An antibody Fv against ribosomal protein uS19

The binder covers a surface of uS19, a small ribosomal subunit protein from Brachyspira hyodysenteriae, where a lysine-rich loop near the N-terminus meets short helices and a second loop. The patch mixes hydrophobic side chains, charged groups and exposed backbone.

Target: MSRSIKKGPFVDKNLFKKIQAGDNKHQIKTYSRASTIIPEMIGFTINVHNGKTFVAVYIQENMIGHKLGEFAPTRKFISHAGAAKVGKK

Starting design: VH: EVQLVESGGGLVQPGGSLRLSCAASGFDFSKNTMNWVRQAPGKGLEWVGEIKSVNRGSTTHYAESVKGRFTISRDDSKNSLYLQMNSLKTEDTAVYYCARKYTYLDDGHYFYSYLDPWGQGTTVTVSS VL: DIVMTQTPLSLSVTPGQPASISCKSSQSLTVGDVMTFLNWVLQKPGQSPQRLIYEVSNRASGVPDRFSGSGSGTDFTLKISRVEAEDVGVYYCMQSLRGYTFGQGTKLEIK

The predicted pose of the binder on its target:
């Protein structure tokens, strides 16, 4: 490699497309826990999968730069796994 | 081709009003946040304000220096951005630019753009 | 408000020589260690502003590779490895983390 180009943070392309559409009347769902929270997401409620269910995450300015999965923890559901089996799957 | 063309500048007395327009073409105007930026004679660039897309409530934000006097609006059916300037002061003398906030993904990586493109500007002179 | 401070405010350069412009922000423009909201804008004589560098170091389309940007946090630099006559104009750094704030500008002239 004679040259490298710096890359921006990762965002799932389907999620980005939904955010760019700007239709906040529709529930936005994503499996992309690794997507970085970007300024365009502020004010959206994004439903992020935690391995069992979708967790509603309201995006605020102080969340920019963090990953979506940080706000949809698996530990809460994992620690109640026996009780959570009553819910659904 | 993406283009922004400002119009409506002119000479106005202090305390007067003026309405600027910005005609957009070559992109989906209704889905983009739009901005006004000004440049006083011999001075640097100063952000004036923004208006978000209709799907984000067309919410506006203003620089403190113009808050309460300037109003940004948009008409998506005409691909047009507006700046209503009231209670004009001599300090408002400037070239006024419209500019688009542009962002994109490249190979799954987010790149926010800045203000791109910019229009050619329209001149407002506030003078007795 | 995030204050952007450029140095120098004026630069006179012999063609073919390098140029360097510093930009400092009053607070970090890097968020989550992954996004840095620092950009460079060029205004050539008699023209409207145009994008030059985005996200610290990425050249806009059509910008020659003699332009490079670097920095992090609060300290940023724009370099031109070999100044040419077409590079004359005013260079602004701009933060886009909270609204938009421009530096004062650095006027580049040919000696």
């Amino acid at each position: 490699m004679s040259r490298s180009i710096k890359k921006g943070p990762f965002v799932d392309k389907n999620l980005f497309k939904k955010i760019q559409a700007g239709d906040n009347k529709h529930q936005i769902k994503t499996y992309s826990r690794a997507s970085t929270i970007i300024p365009e997401m502020i004010g959206f409620t994004i439903n992020v999968h935690n391995g069992k269910t979708f967790v509603a995450v309201y995006i605020q300015e102080n969340m920019i730069g963090h990953k979506l999965g940080e706000f949809a923890p698996t530990r809460k559901f994992i620690s109640h796994a026996g009780a959570a089996k009553v819910g659904k799957k | 081709e993406v283009q922004l063309v400002e119009s409506g500048g002119g000479l106005v007395q202090p305390g007067g009003s003026l309405r600027l327009s910005c005609a957009a073409s070559g992109f989906d105007f209704s889905k983009n946040t739009m901005n006004w930026v000004r440049q006083a004679p011999g001075k640097g660039l100063e952000w004036v304000g923004e208006i978000k897309s209709v799907n984000r409530g067309s919410t506006t934000h203003y620089a403190e220096s113009v808050k309460g006097r300037f109003t940004i609006s948009r008409d998506d059916s005409k691909n047009s951005l507006y700046l209503q300037m009231n209670s004009l002061k001599t300090e408002d003398t400037a070239v006024y630019y419209c500019a688009r906030k542009y962002t994109y993904l490249d190979d799954g990586h987010y790149f926010y753009s800045y203000l791109d493109p910019w229009g050619q500007g329209t001149t407002v002179t506030v003078s007795s | 408000d995030i204050v952007m401070t450029q140095t120098p405010l004026s630069l006179s350069v012999t063609p073919g020589q390098p140029a360097s412009i510093s930009c400092k922000s009053s607070q970090s423009l890097t968020v989550g260690d992954v996004m840095t909201f620092l950009n460079w804008v060029l205004q050539k004589p008699g023209q409207s502003p145009q994008r030059l560098i985005y996200e610290v170091s990425n050249r806009a389309s059509g910008v020659p590779d003699r332009f490079s940007g670097s920095g992090s946090g609060t300290d940023f630099t724009l370099k031109i490895s070999r100044v040419e006559a077409e590079d004359v104009g005013v260079y602004y750094c701009m933060q886009s983390l909270r609204g938009y704030t421009f530096g004062q500008g650095t006027k580049l002239e040919i000696k």

Numbering is sequential along each chain. Binder residues carry VH or VL, and unprefixed residues belong to the target. No experiment stands behind these structures or binding outcomes; all are predictions. Each trial modifies the parent, meaning the best design so far, and is compared with it.

Trial 1 makes VH R56H/VL G32R. VH R56, in CDR-H2, hydrogen-bonds to the E40 backbone and rests on F44, while VL G32, in CDR-L1, only grazes I64 and G65. This variant is predicted to bind better and becomes the parent. The histidine preserves the old contacts, and the new arginine lies against G65 and H66, hydrogen-bonding to H66 and the I64 backbone. That added reach may explain the gain, though the trial does not separate the substitutions.

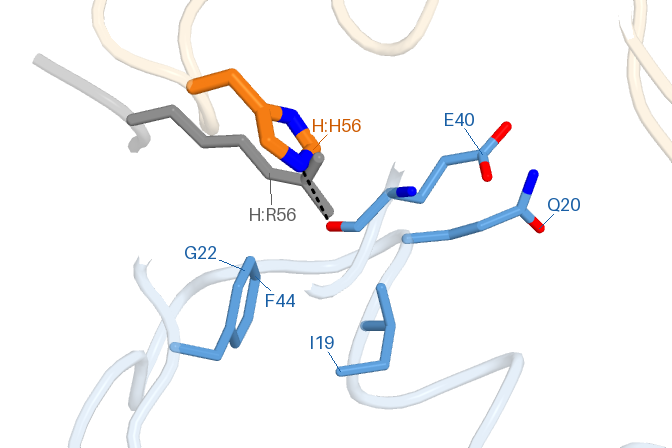
VH R56H near I19, Q20, G22, E40 and F44, with the old side chain gray, the new one orange and target residues blue. The close-ups each come from a single predicted structure, whose polar contacts are dashed; some don't hold up in repeat predictions, and the text doesn't count them.

Trial 2 makes VH H56K, replacing the histidine that contacts F44 and the E40 backbone. This design is expected to bind less avidly than the parent, which stays. Lysine loses both interactions and merely brushes I19, Q20 and E40. The site may prefer a flat hydrogen-bonding group, which histidine and arginine both offer.

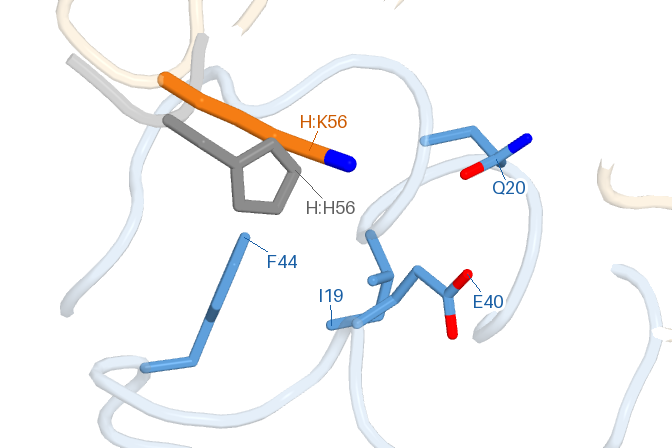
VH H56K near I19, Q20, E40 and F44.

Trial 3 makes VL M35E in CDR-L1, where methionine lies against P9 and I64. Once it is introduced, the modelled interaction weakens, so methionine stays. Glutamate retains only P9, and the binder shifts, rearranging its CDR-H3 contacts. A charge is probably costly on this hydrophobic patch.

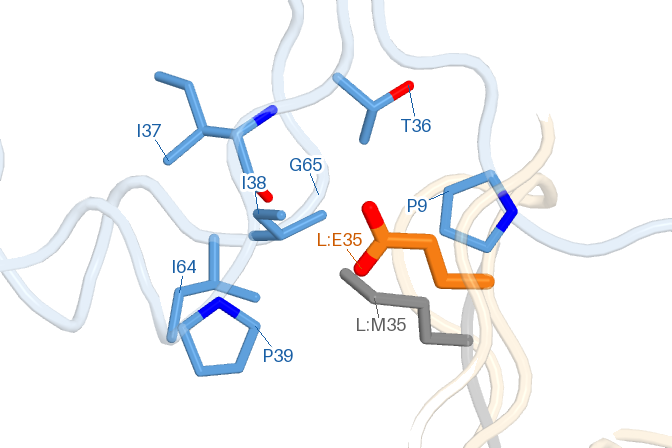
VL M35E near P9, I38, P39 and I64.

Trial 4 makes VH F111Y in CDR-H3, where phenylalanine leans on K7. The prediction classes it as affinity-enhancing, and it is carried forward. Tyrosine keeps K7, adds G8 and hydrogen-bonds to the G8 backbone. Its hydroxyl seems to supply a polar anchor without sacrificing ring packing.

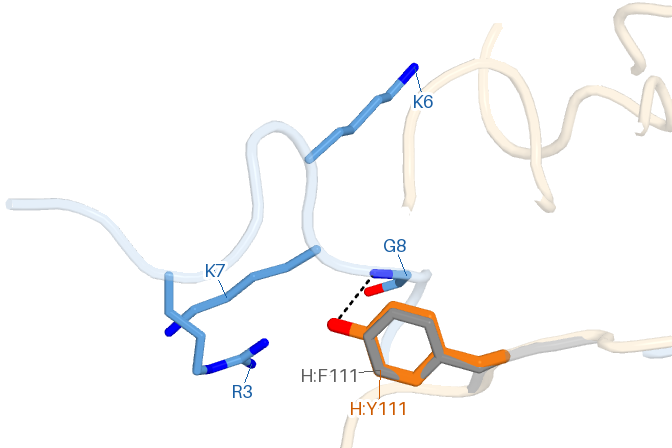
VH F111Y near R3, K6, K7 and G8.

Trial 5 makes VH Y110M/Y111W. VH Y110 contacts P9, V11, F16 and I38 and hydrogen-bonds to E40, while VH Y111 holds K7 and G8. The variant is predicted to bind worse and is dropped. Methionine keeps the hydrophobic contacts and a backbone bond to P9 but loses E40; tryptophan settles on K6 and K7, giving up G8. Neither has a hydroxyl, and either lost hydrogen bond could matter.

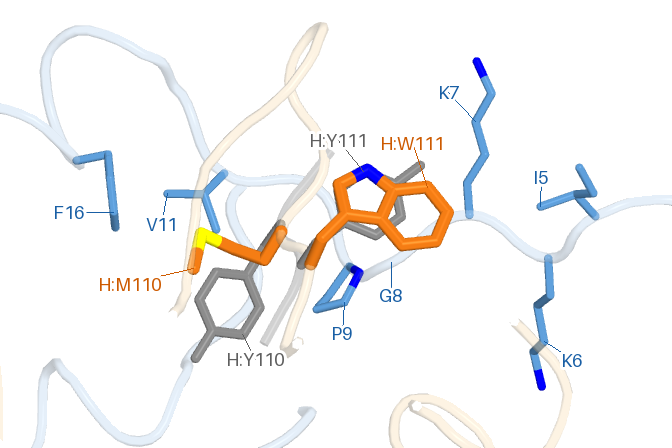
VH Y110M/Y111W near K6, K7, G8, P9, V11 and F16.

Trial 6 makes VL R32K, where arginine lies along G65 and H66 and hydrogen-bonds to the latter. The design is expected to bind about as avidly as the parent, which is retained. Lysine keeps the packing without the hydrogen bond, suggesting that this bond contributes little.

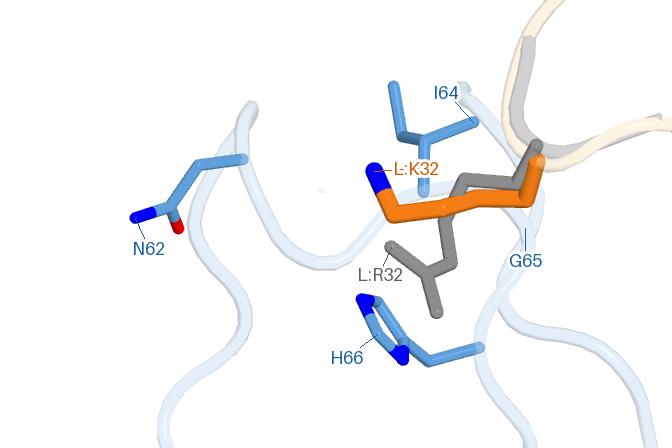
VL R32K near N62, I64, G65 and H66.

Trial 7 makes VL V34L in CDR-L1, where the parent's valine sits against P9. With leucine in place, the computed interaction weakens sharply, so valine stays. Leucine contacts G65 instead of P9. A compact side chain may fit best here, although the contacts hardly explain so large a loss.

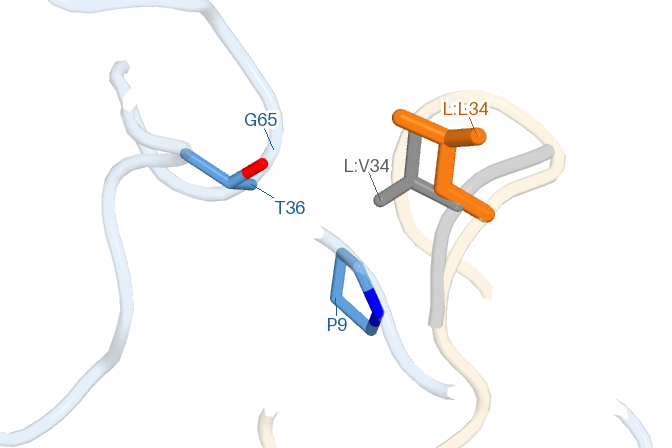
VL V34L near P9, T36 and G65.

Trial 8 makes VH N55H/VL V34Y. VH N55, in CDR-H2, touches A21 and hydrogen-bonds to its backbone, and VL V34 touches P9. The pair is predicted to be affinity-reducing and is discarded. Histidine reproduces the asparagine's contacts, while tyrosine keeps P9, adds T36 and bonds to the G65 backbone. More contact need not mean a better fit. Bulk at VL 34 may again be the problem, but the histidine cannot be excluded.

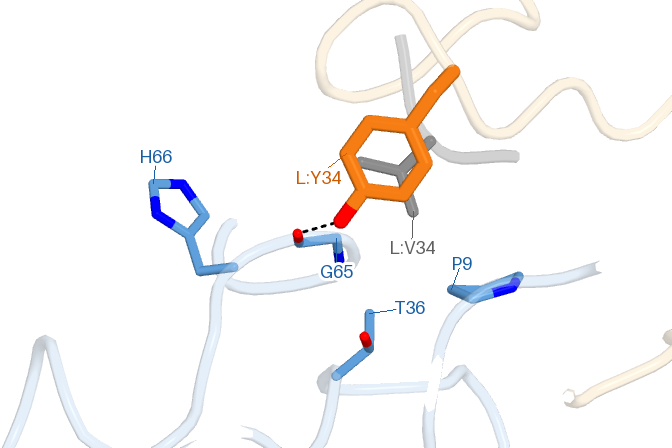
VL V34Y near P9, T36, G65 and H66.

Trial 9 makes VH H109N in CDR-H3, where histidine lies on K7 and G8 and bonds to the G8 backbone. This variant is predicted to bind better and becomes the parent. Asparagine meets F10 and pairs backbone to backbone with V11, a role previously held by VH G108. The binder shifts: VH Y110 gains K7 and G8 but loses its backbone bond to P9, and VH T103 switches its hydrogen bond from E40 to Q20. The benefit probably comes from reseating the whole loop.

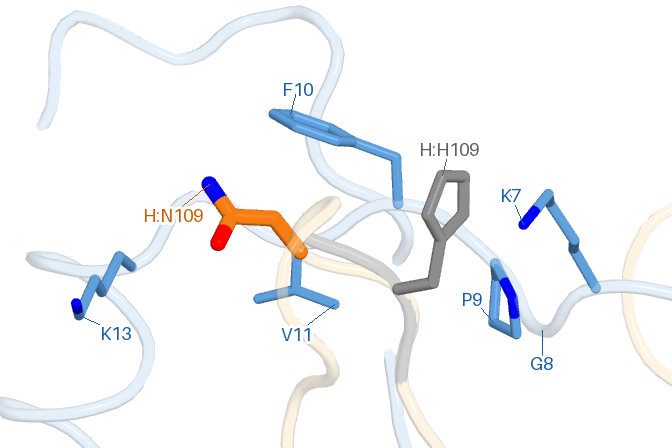
VH H109N near K7, G8, F10 and V11.

Trial 10 makes VH N109E/VL R59I. VH N109 engages F10 and V11, and VL R59, in CDR-L2, sits near the similarly charged R3. The design is expected to bind far less avidly than the parent and is dropped. Glutamate keeps the asparagine's contacts, isoleucine makes no lasting contact, and VH Y110 loses P9. Any relief of charge repulsion is apparently outweighed, but the contacts do not reveal which substitution is responsible.

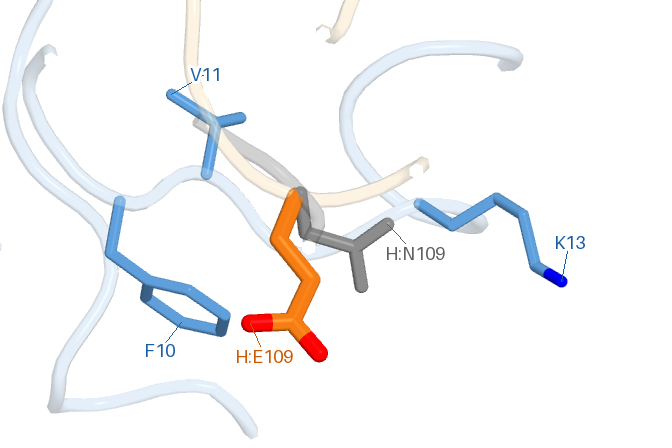
VH N109E near F10, V11 and K13.

Trial 11 makes VH T103V/Y104F in CDR-H3. The threonine bonds to Q20 and touches E40, and the tyrosine only skims F16. Once both substitutions are introduced, the modelled interaction strengthens, giving a new parent. Valine fits against F16 and E40, phenylalanine remains peripheral, and VL M35 regains I64 while some packing elsewhere is lost. A less polar surface may suit F16, though the credit belongs to the pair.

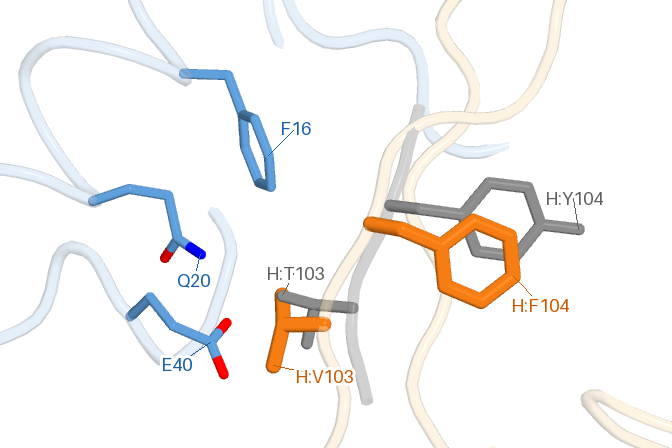
VH T103V/Y104F near F16, Q20 and E40.

Trial 12 makes VH F104L/VL F37I. VH F104 grazes F16, and VL F37, in CDR-L1, rests on P39. The prediction is affinity-reducing, so both rings stay. Leucine is just as peripheral, while isoleucine has no stable target contact. Aromatic rings pack well on proline, making the loss of P39 a plausible but unisolated cause.

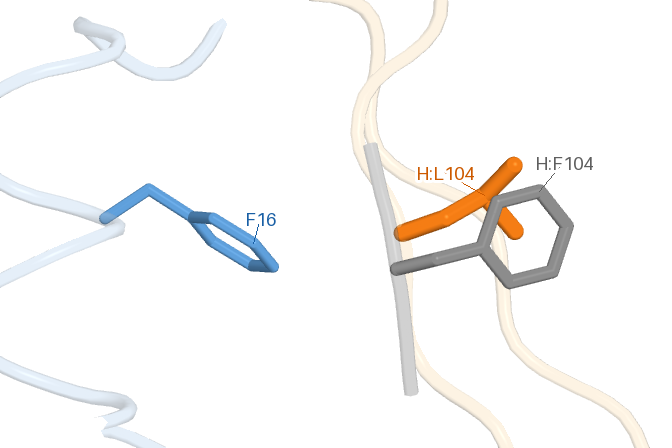
VH F104L near F16.

Trial 13 makes VH N55A, where asparagine bonds to the A21 backbone and touches G22. The variant is predicted to bind about the same, and the parent stands. Alanine only brushes its target neighbors, and the salt bridge from VL R98 to E61 also disappears. Neither polar interaction seems essential.

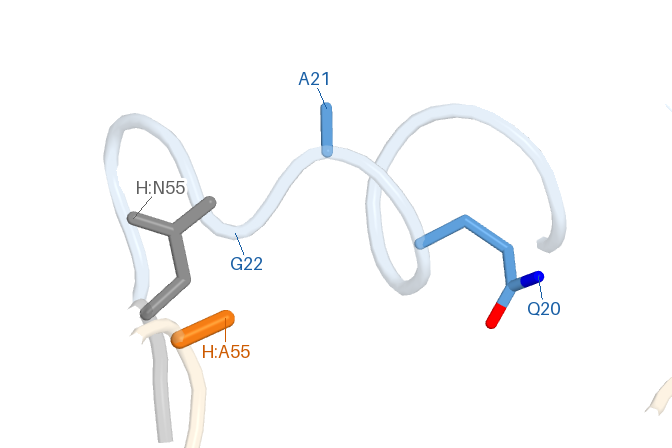
VH N55A near Q20, A21 and G22.

Trial 14 makes VH K31E in CDR-H1, where lysine scarcely reaches Q20. The design is expected to bind about as avidly as the parent and is not adopted. Glutamate also just grazes Q20, and VL R98 again loses E61. The charge reversal is probably tolerated because it lies at the rim.

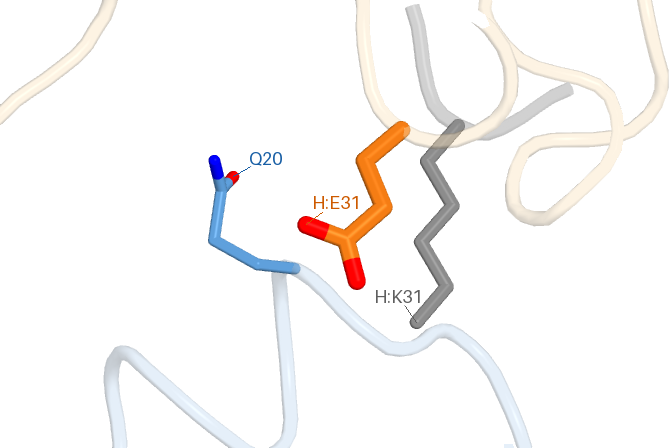
VH K31E near Q20.

Trial 15 makes VH T33S/H56R. The threonine, in CDR-H1, has no consistent target contact, and the histidine holds F44 and the E40 backbone. With these substitutions, the computed interaction persists essentially unaltered, and the parent stays. Serine remains uninvolved, while arginine touches E40 and bonds to the P39 backbone. Arginine thus appears an adequate alternative, hinting that the gain in trial 1 owes more to VL G32R.

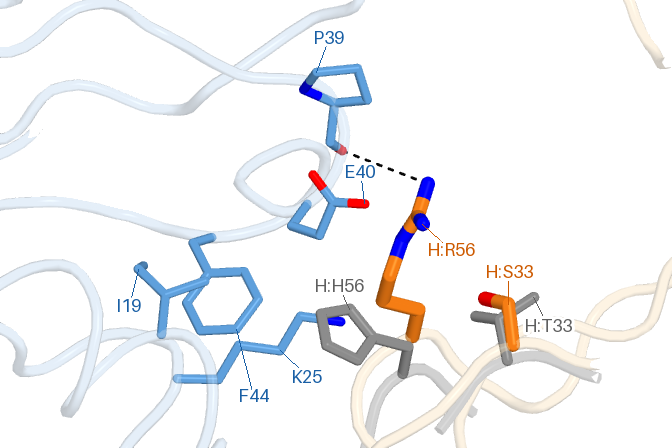
VH T33S/H56R with I19, K25, P39, E40 and F44.

Trial 16 makes VH H56R/N109H, restoring starting residues where the parent contacts E40 and F44, and F10 and V11, respectively. The pair is predicted to be affinity-reducing and is set aside. Arginine touches E40 and F44 without the hydrogen bond, and histidine returns to K7 and G8. Given trials 9 and 15, the reversion at VH 109 is the likelier cause.

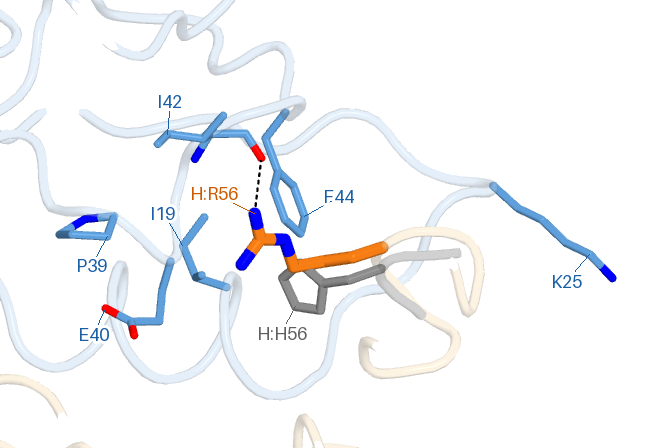
VH H56R near P39, E40, I42 and F44.

The best design is that of trial 11, carrying VH R56H/T103V/Y104F/H109N/F111Y and VL G32R. It is predicted to bind far better than the start, and its interface is modelled with confidence.

Final design: VH: EVQLVESGGGLVQPGGSLRLSCAASGFDFSKNTMNWVRQAPGKGLEWVGEIKSVNHGSTTHYAESVKGRFTISRDDSKNSLYLQMNSLKTEDTAVYYCARKYVFLDDGNYYYSYLDPWGQGTTVTVSS VL: DIVMTQTPLSLSVTPGQPASISCKSSQSLTVRDVMTFLNWVLQKPGQSPQRLIYEVSNRASGVPDRFSGSGSGTDFTLKISRVEAEDVGVYYCMQSLRGYTFGQGTKLEIK

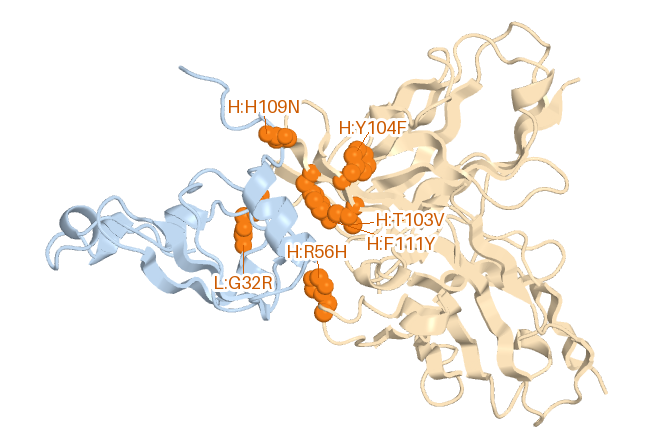
The final complex, with the target pale blue, the binder pale orange and side chains that differ from the start as orange spheres.

The predictions favor an interface carried by CDR-H3. Asparagine at VH 109 pairs its backbone with V11, and nonpolar VH V103 and VH L105 cover F16. Tyrosines suit VH 110 and 111: in the final pose, the first lies along K7 to F10, while the second covers P9, I38 and P39 and hydrogen-bonds to E40, which also forms a salt bridge with VH K101.

Around this core, they favor histidine or arginine at VH 56, a long basic side chain at VL 32, compact valine at VL 34, hydrophobic methionine at VL 35 and probably an aromatic ring at VL 37. VH 31 and VH 55 appear tolerant. They disfavor lysine at VH 56, histidine at VH 109, extra bulk at VL 34 and an acid at VL 35, along with the paired substitutions VH Y110M/Y111W and VH N109E/VL R59I.